Designing a minibinder for the ubiquitin-like-conjugating enzyme ATG10 from Teratosphaeria

Target sequence: MDGQTESIEDQRHISRNCFYEAIDDVYQGWAREDYGCGAKGWTNVKIIKSHERYLRISRTIIAGVSTDHLSAPYNEAAAIEDGEDPEALHSVSSEKPETRVDYEIIYSASYQVPVLYLSATPPSGTGLTSLGHIYDLLVPSQCRNQIESMGVMGALSMSEHPITGLPVFFVHPCRTAEAMAEVVQMRGDSLSPAEYLMMWLGLVGPSVGLSMPVELARYVRSVCAALRE

Starting binder: SEELAKKFEEILKKYLELLKSGDLSKEEQSEIFKDVQAMQAQFHHTDFSPKQEKKLRKLFIEVFLQILIKLVDDDDDDDDDDDDDDD

A model of the two together, with the target as the first chain:
């Protein structure tokens, strides 16, 4: 009986090959989504193949974009009265500046989990290099006064890109396996590669503005369900 | 933040009940999924006590797992008879 019994700790991790399978499923869902506009929040999705395969997801963010879908249900009394002197007054509908945010989901062999990297390139072409600027771009205005008190998961830091060596921002993976162990335990069953990635993304991505579109999530899940039955 | 933690807990438990008990429409499932992702974003940007954070994290995981189950073709994909014959 030496197929090696999987421990709970093994299930909290994902193997490199399973990670490759999971990102392929996401890419295939996006590529088929071409027929529809359900993944419009993501302007592009690519599998990047160099020494390793990883997923790049691009979004375009317009400064000052409404975050109605991000406003929490309990903030009904938000900013009703801005006293007539908001910045919007001096910049009449000049929310044209579009910033491209590139998210990269890259496997970490040392942590045995995916890691989320990101960079933001405004129209000027000069990438953002300040955590403050990244948070101003990605965090809903209603949450900005709490930006310095990031929770245990989701805190951004600077690092070197594991492939290019260039400076990038990333969500540190030190607590990722612990969170995924809770997912596996509460599930009561193993996660398929795509299920792992979807749960991981749901726990990590929203804090930095990466939310999975519903239509894409349905597609990826339908592929997993067909394989099981 | 104590008040916010209680609100989050209340909302997540409500969503969990809806996901477990009802035949939610695709639109209702989609709205819950969007709301939960928005709440997750705010959860990460809020400084909760370790006890509150652990409790909320478990609730988020439970809700996401239920969403994952419900998003998988839980409704009929027969668009149905309304399209027959050019009705």
């Amino acid at each position: 009986m030496d197929g090696q019994t999987e421990s709970i700790e093994d299930q909290r991790h994902i193997s490199r090959n399973c990670f490759y399978e999971a990102i392929d499923d996401v890419y295939q869902g996006w590529a088929r989504e071409d027929y529809g506009c359900g993944a419009k929040g993501w302007t592009n999705v690519k599998i990047i193949k160099s020494h390793e395969r990883y997923l790049r997801i691009s979004r375009t963010i317009i400064a000052g974009v409404s975050t109605d879908h991000l406003s929490a249900p309990y903030n009904e009394a938000a900013a009703i009265e801005d006293g007539e002197d908001p910045e919007a007054l001096h910049s009449v509908s000049s929310e044209k500046p579009e910033t491209r945010v590139d998210y990269e989901i890259i496997y970490s062999a040392s942590y045995q989990v995916p890691v989320l990297y990101l960079s933001a390139t405004p129209p000027s072409g000069t990438g953002l290099t300040s955590l403050g600027h990244i948070y101003d771009l990605l965090v809903p205005s209603q949450c900005r006064n709490q930006i310095e008190s990031m929770g245990v998961m989701g805190a951004l830091s600077m690092s070197e890109h594991p492939i290019t060596g260039l400076p990038v921002f990333f969500v540190h993976p030190c607590r990722t396996a612990e969170a995924m162990a809770e997912v596996v335990q509460m599930r009561g069953d193993s996660l398929s590669p795509a299920e792992y990635l979807m749960m991981w993304l749901g726990l990590v991505g929203p804090s930095v503005g990466l939310s999975m579109p519903v239509e894409l999530a349905r597609y990826v899940r339908s592929v997993c369900a067909a394989l099981r039955e | 933040s104590e008040e916010l933690a209680k609100k989050f807990e209340e909302i997540l438990k409500k969503y969990l009940e809806l996901l477990k008990s009802g035949d939610l429409s695709k639109e209702e499932q989609s709205e819950i999924f969007k709301d939960v992702q928005a709440m997750q974003a705010q959860f990460h940007h809020t400084d909760f006590s370790p006890k509150q954070e652990k409790k909320l994290r478990k609730l988020f995981i439970e809700v996401f797992l239920q969403i994952l189950i419900k998003l998988v073709d839980d409704d009929d994909d027969d668009d149905d008879d309304d399209d027959d014959d050019d009705d």

All structures and binding changes described here come from a computer model assessing predicted interfaces, and none is measured.

1. Q: What happens when the starting binder's L is changed to W at position 68, in its third helix? A: The mutation is predicted to improve binding. L68 lies against the target's E195, M198 and M199, and its backbone hydrogen-bonds to R221. W68 keeps these contacts, extends across target A217, V220 and R221, and adds a hydrogen bond to E195. The broad ring probably suits this largely nonpolar patch, while its NH can serve the nearby acid. This variant becomes the template, the design on which further mutations are made.

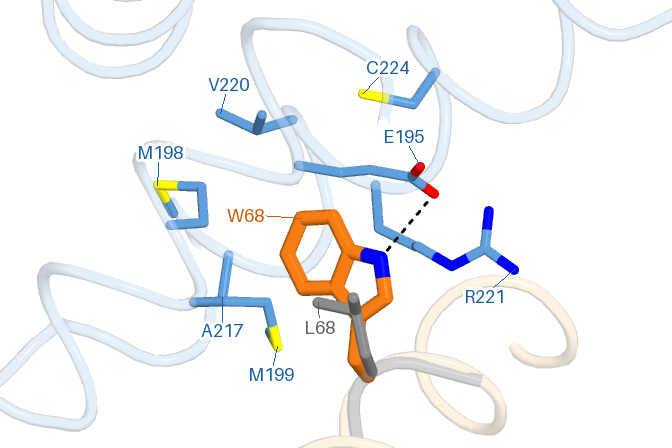
L to W at position 68 near target E195, M198, M199, A217, V220 and R221, with the old side chain gray, the new one orange and target residues blue. These views use one predicted model apiece and draw its polar contacts as dashes; some don't hold up in repeat predictions, and the text doesn't count them.

2. Q: What follows from S to V at position 30, D to E at 47 and F to W at 64? A: Together they are predicted to be neutral. In the binder's second helix, V30 touches target V214 as serine does, and in the loop after it, E47 reaches target M150. In the third helix, W64 spreads from target G202 onto M199 and L203. However, binder W68 loses contact with M199 and A217, and binder Q40 loses its hydrogen bond to the L203 backbone, so gains and losses may cancel. The template stays.

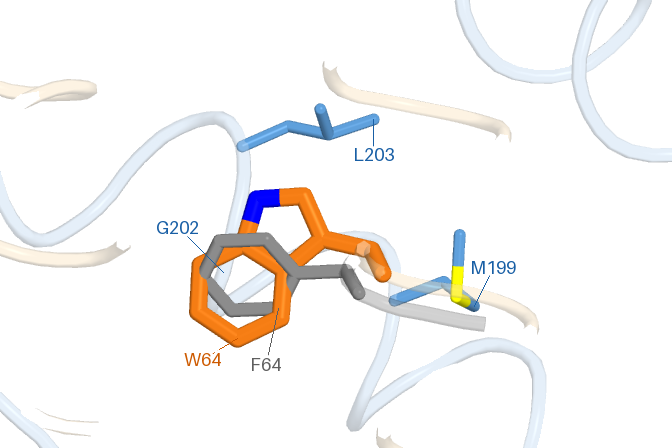
F to W at position 64, with target M199, G202 and L203.

3. Q: How does the binder fare with K to W at position 26, Q to M at 40 and D to H at 47? A: Predicted binding is essentially unchanged. W26 rests on target V214 and R218 but lacks the backbone hydrogen bond that K26 makes to R218. M40 stays against target P206 and trades a hydrogen bond to the L203 backbone for nonpolar contact with that residue. H47 finds no lasting partner. Swapping polar bonds for packing seems an even exchange here, and the mutations are not kept.

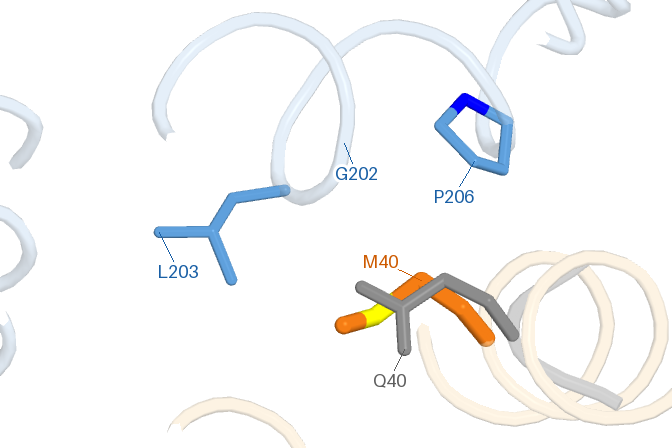
Q to M at position 40, with target G202, L203 and P206.

4. Q: What is the effect of F to E at position 33, H to F at 44 and D to Y at 74? A: The combination is predicted to be severely damaging. F33, in the second helix, covers the target's M212, V214 and A217, whereas E33 only grazes V214. F44 still meets target S207 but loses histidine's contact with M153 and its hydrogen bond to the L203 backbone. Y74, in the tail, hardly reaches target R218, and binder K26 and Q29 let go of that arginine. Placing a charge against a nonpolar patch is a plausible cause, though the variant does not isolate it. It is discarded.

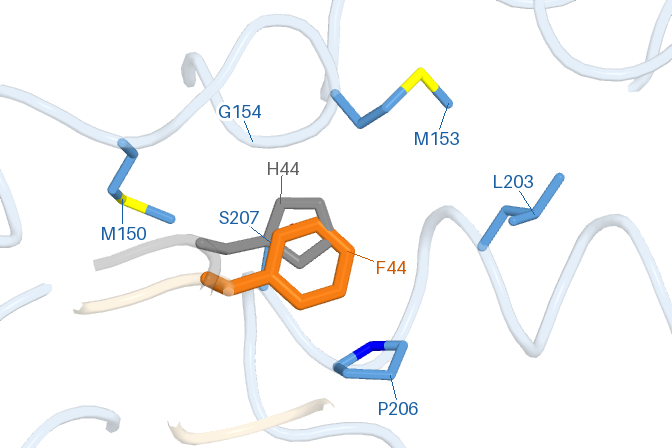
H to F at position 44, with target M150, M153, G154, L203, P206 and S207.

5. Q: What about L to Q at position 65, L to I at 71 and D to E at 74? A: Predicted binding is weaker. L65, in the third helix, nestles against target M186, R187 and M199, while Q65 offers only a hydrogen bond to the V183 backbone. I71 keeps leucine's contacts with target A217, R218 and R221, and neither acid at 74 engages the target consistently. The lost packing at 65 is the likeliest explanation, although it is not tested alone. The template is retained.

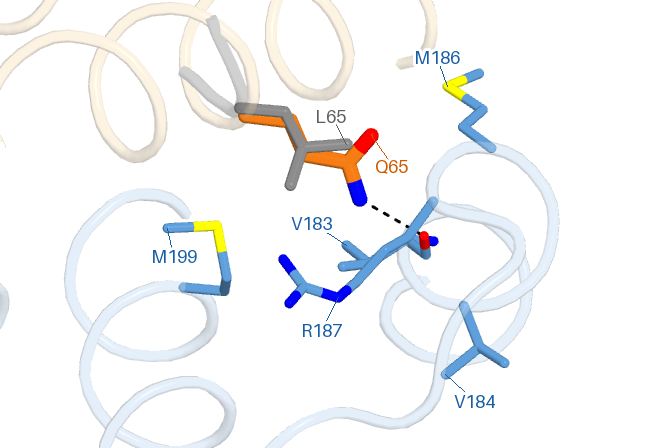
L to Q at position 65, with target V183, M186, R187 and M199.

6. Q: What comes of F to L at position 33, W to L at 68 and V to G at 72? A: These mutations are predicted to be tolerated. L33 holds only V214 of its target patch, L68 skims the surface that tryptophan covers, and G72 nearly loses target R221. New contacts from binder E62, F64 and I69, to target M186, L203 and E195 respectively, may compensate. It may also matter that 33 and 68 both remain hydrophobic. With no predicted gain, the template stands.

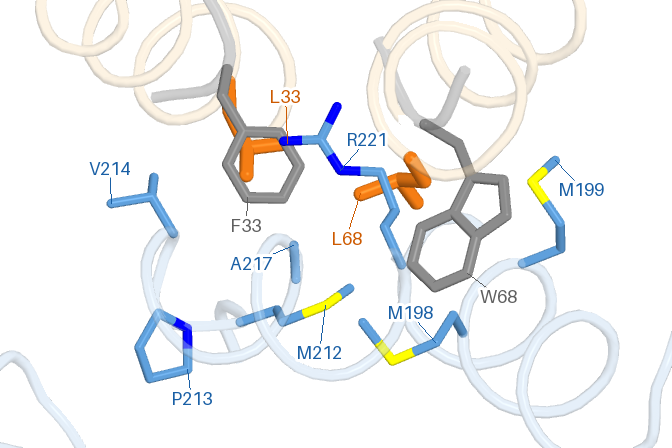
W to L at position 68 and F to L at 33, with target M198, M199, M212, V214, A217 and R221.

7. Q: How does the design respond to T to H at position 46, E to F at 53 and R to Q at 57? A: The set is predicted to be advantageous. In the loop, H46 settles against target Q146, which threonine only brushes. In the third helix, F53 has no persistent partner, and Q57 gives up arginine's salt bridge to target E182. Nearby, binder F60 gains contact with target G202 and L203, and binder I61 with L203, although binder H44 loses its hydrogen bond there. Closer seating of the third helix may explain the gain, but no single mutation can be credited. All three enter the template.

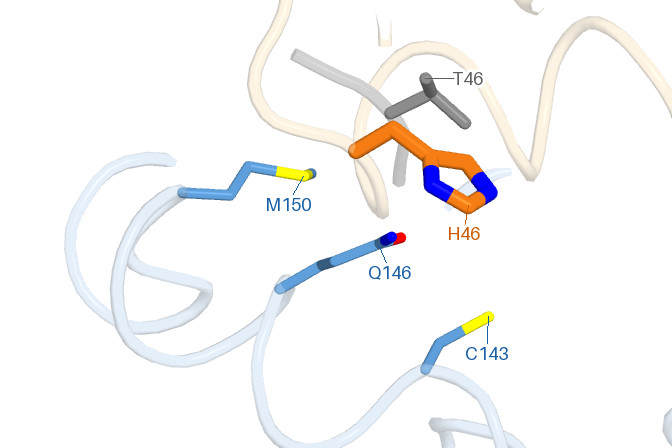
T to H at position 46, with target C143, Q146 and M150.

8. Q: What does H to V at position 46 do by itself? A: It is predicted to be neutral. V46 loses the contact with target Q146, while binder I69 picks up a backbone hydrogen bond to target R221. This suggests that histidine's loop contact is not essential to the preceding gain. The template keeps H46.

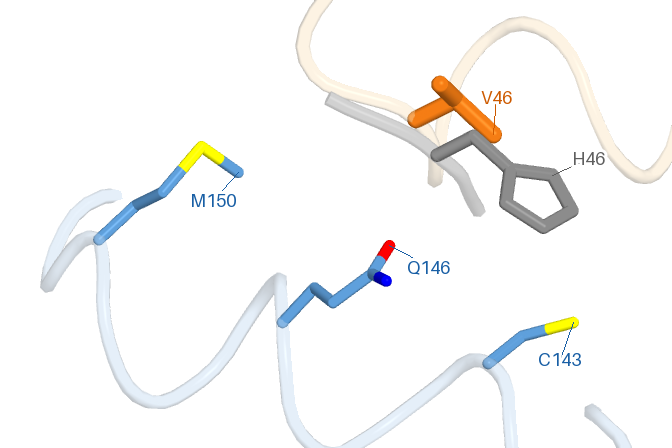
H to V at position 46, with target C143, Q146 and M150.

9. Q: What results from E to K at position 10, H to N at 45 and K to R at 58? A: They are predicted to impair binding. Position 10, in the first helix, stays clear of the target. H45, at the end of the second helix, leans on target V139 and hydrogen-bonds to the S207 backbone, whereas the smaller N45 makes only glancing contacts. R58 gains a salt bridge to target E182 and touches M186, but binder F60 comes away from G202 and L203. The losses at 45 and 60 may outweigh the new charge pair. The variant is set aside.

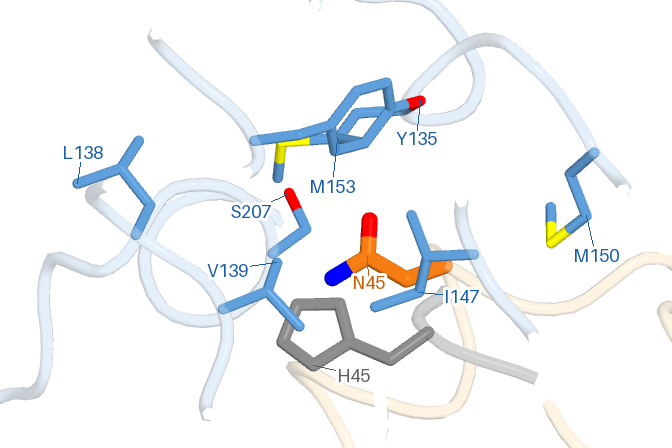
H to N at position 45, with target Y135, V139, M150, M153 and S207.

10. Q: What happens with K to A at position 26, S to A at 30 and L to F at 71? A: Predicted binding stays about the same. A26 keeps the backbone hydrogen bond to target R218, shedding both lysine's packing and a positive charge close to that arginine. A30 still touches target V214 but cannot make serine's hydrogen bond to R218. F71 adds target R221 to its contacts with A217 and R218. This edge of the interface appears to accept varied side chains, and the template is unchanged.

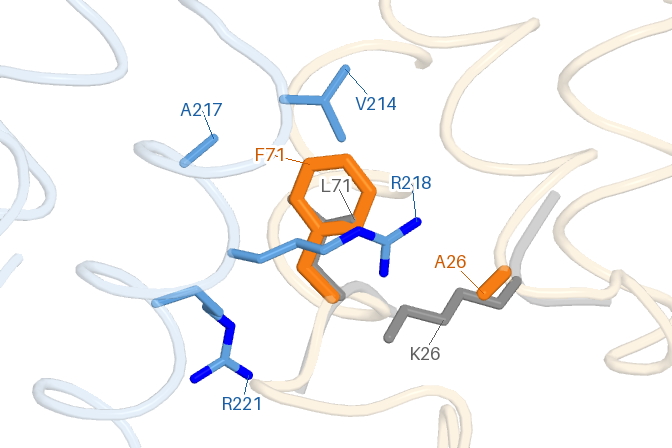
L to F at position 71 and K to A at 26, with target V214, A217, R218 and R221.

11. Q: What is the outcome of F to K at position 33, H to R at 45 and W to N at 68? A: The variant is predicted to be strongly deleterious. The model cannot place it reliably on the target, so its contacts are unknown. It removes the binder rings that meet target V214, V139 and M198, and charged or small polar groups probably replace them poorly. The share of each mutation is unclear, and none is kept.

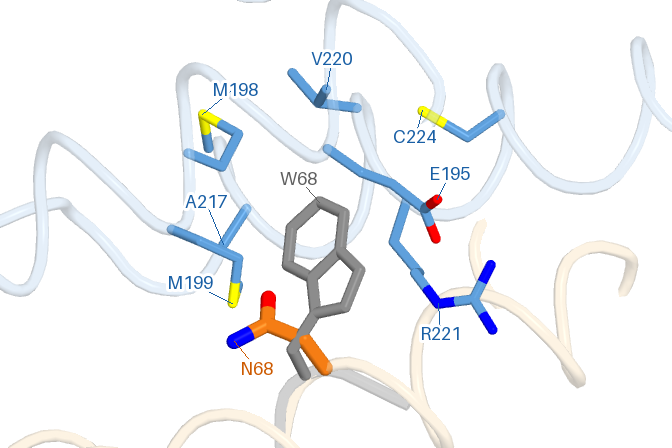
W to N at position 68, with the variant laid onto the template's pose beside target E195, M198, M199, A217, V220 and R221.

12. Q: How does I to D at position 69, in the third helix, affect the design? A: It is predicted to be tolerated. I69 lies against target R187, whereas D69 forms salt bridges with R187 and R221. Binder W68 meanwhile loses its hydrogen bond to target E195. That loss, along with the cost of drawing charged groups out of water, may offset the favorable pairing. The template keeps I69.

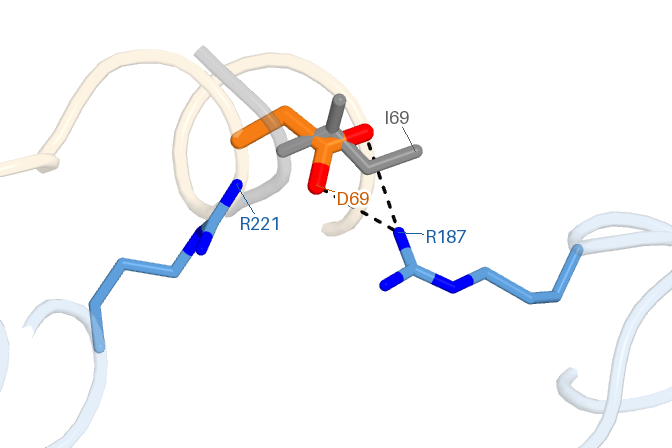
I to D at position 69, with target R187 and R221.

13. Q: What happens with W to L at position 68 alone? A: The change is predicted to be neutral. L68 retains target M198 and M199 and the backbone hydrogen bond to R221, but gives up E195, A217 and V220. The contacts do not explain why tryptophan helps in the first variant yet is dispensable here. Its advantage may depend on the rest of the binder. W68 remains in the template.

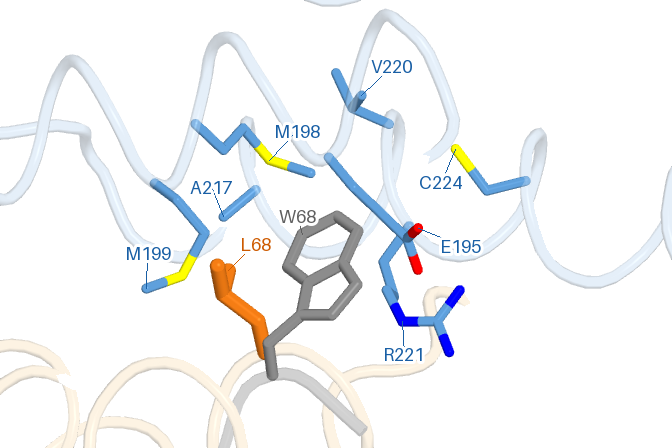
W to L at position 68, with target E195, M198, M199, A217, V220 and R221.

14. Q: What does F to N at position 33 do on its own? A: Predicted binding is weaker. N33 loses target M212 and A217 and scarcely reaches V214. The binder shifts, its K26 and Q29 release target R218, and new contacts with target S211, R175 and A179 apparently fail to compensate. Since leucine is tolerated in the sixth variant, the position seems to need a hydrophobic side chain, though not necessarily a ring. F33 stays.

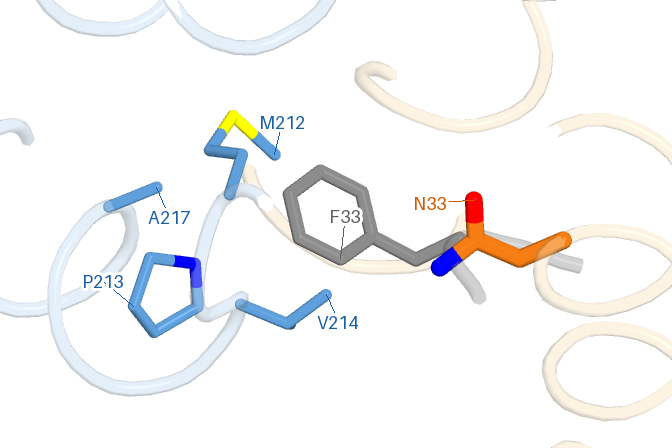
F to N at position 33, with target M212, P213, V214 and A217.

15. Q: And what about W to Q at position 68? A: Predicted binding is much weaker. Q68 still touches target M199 and R221 and keeps the backbone hydrogen bond, but loses E195, M198, A217 and V220. Binder F60 also leaves target G202 and L203. Leucine is tolerated in this same template, so glutamine's polarity is a likelier problem than its smaller size. The template keeps W68.

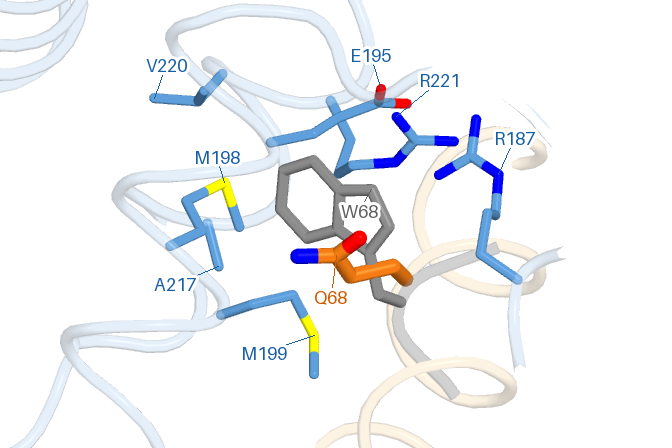
W to Q at position 68, with target R187, E195, M198, M199, A217, V220 and R221.

The best design overall is the seventh variant, which carries L to W at position 68, T to H at 46, E to F at 53 and R to Q at 57. Its modelled interface is confident, and its predicted binding is stronger than the starting binder's.

Final binder: SEELAKKFEEILKKYLELLKSGDLSKEEQSEIFKDVQAMQAQFHHHDFSPKQFKKLQKLFIEVFLQIWIKLVDDDDDDDDDDDDDDD

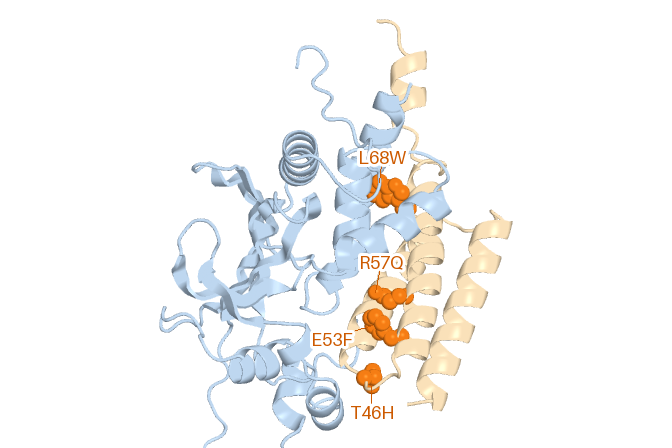
The whole final complex, with the target pale blue, the binder pale orange and the side chains that differ from the start as orange spheres.

The predictions favor a binder that lays hydrophobic side chains from its second and third helices on the target's nonpolar patches. The clearest needs are at binder position 68, with W or L against target M198 and M199, and position 33, with F or possibly L against the patch around V214. Less directly, they favor L65 against target M186 and R187, F60 against G202 and L203, and histidine at 45 to meet V139 and the S207 backbone. Binder positions 26, 30, 46, 47, 69 and 71 appear more permissive, and added salt bridges bring no evident gain. Above all, the predictions argue against polar or charged side chains at 33 and 68, and probably at 65.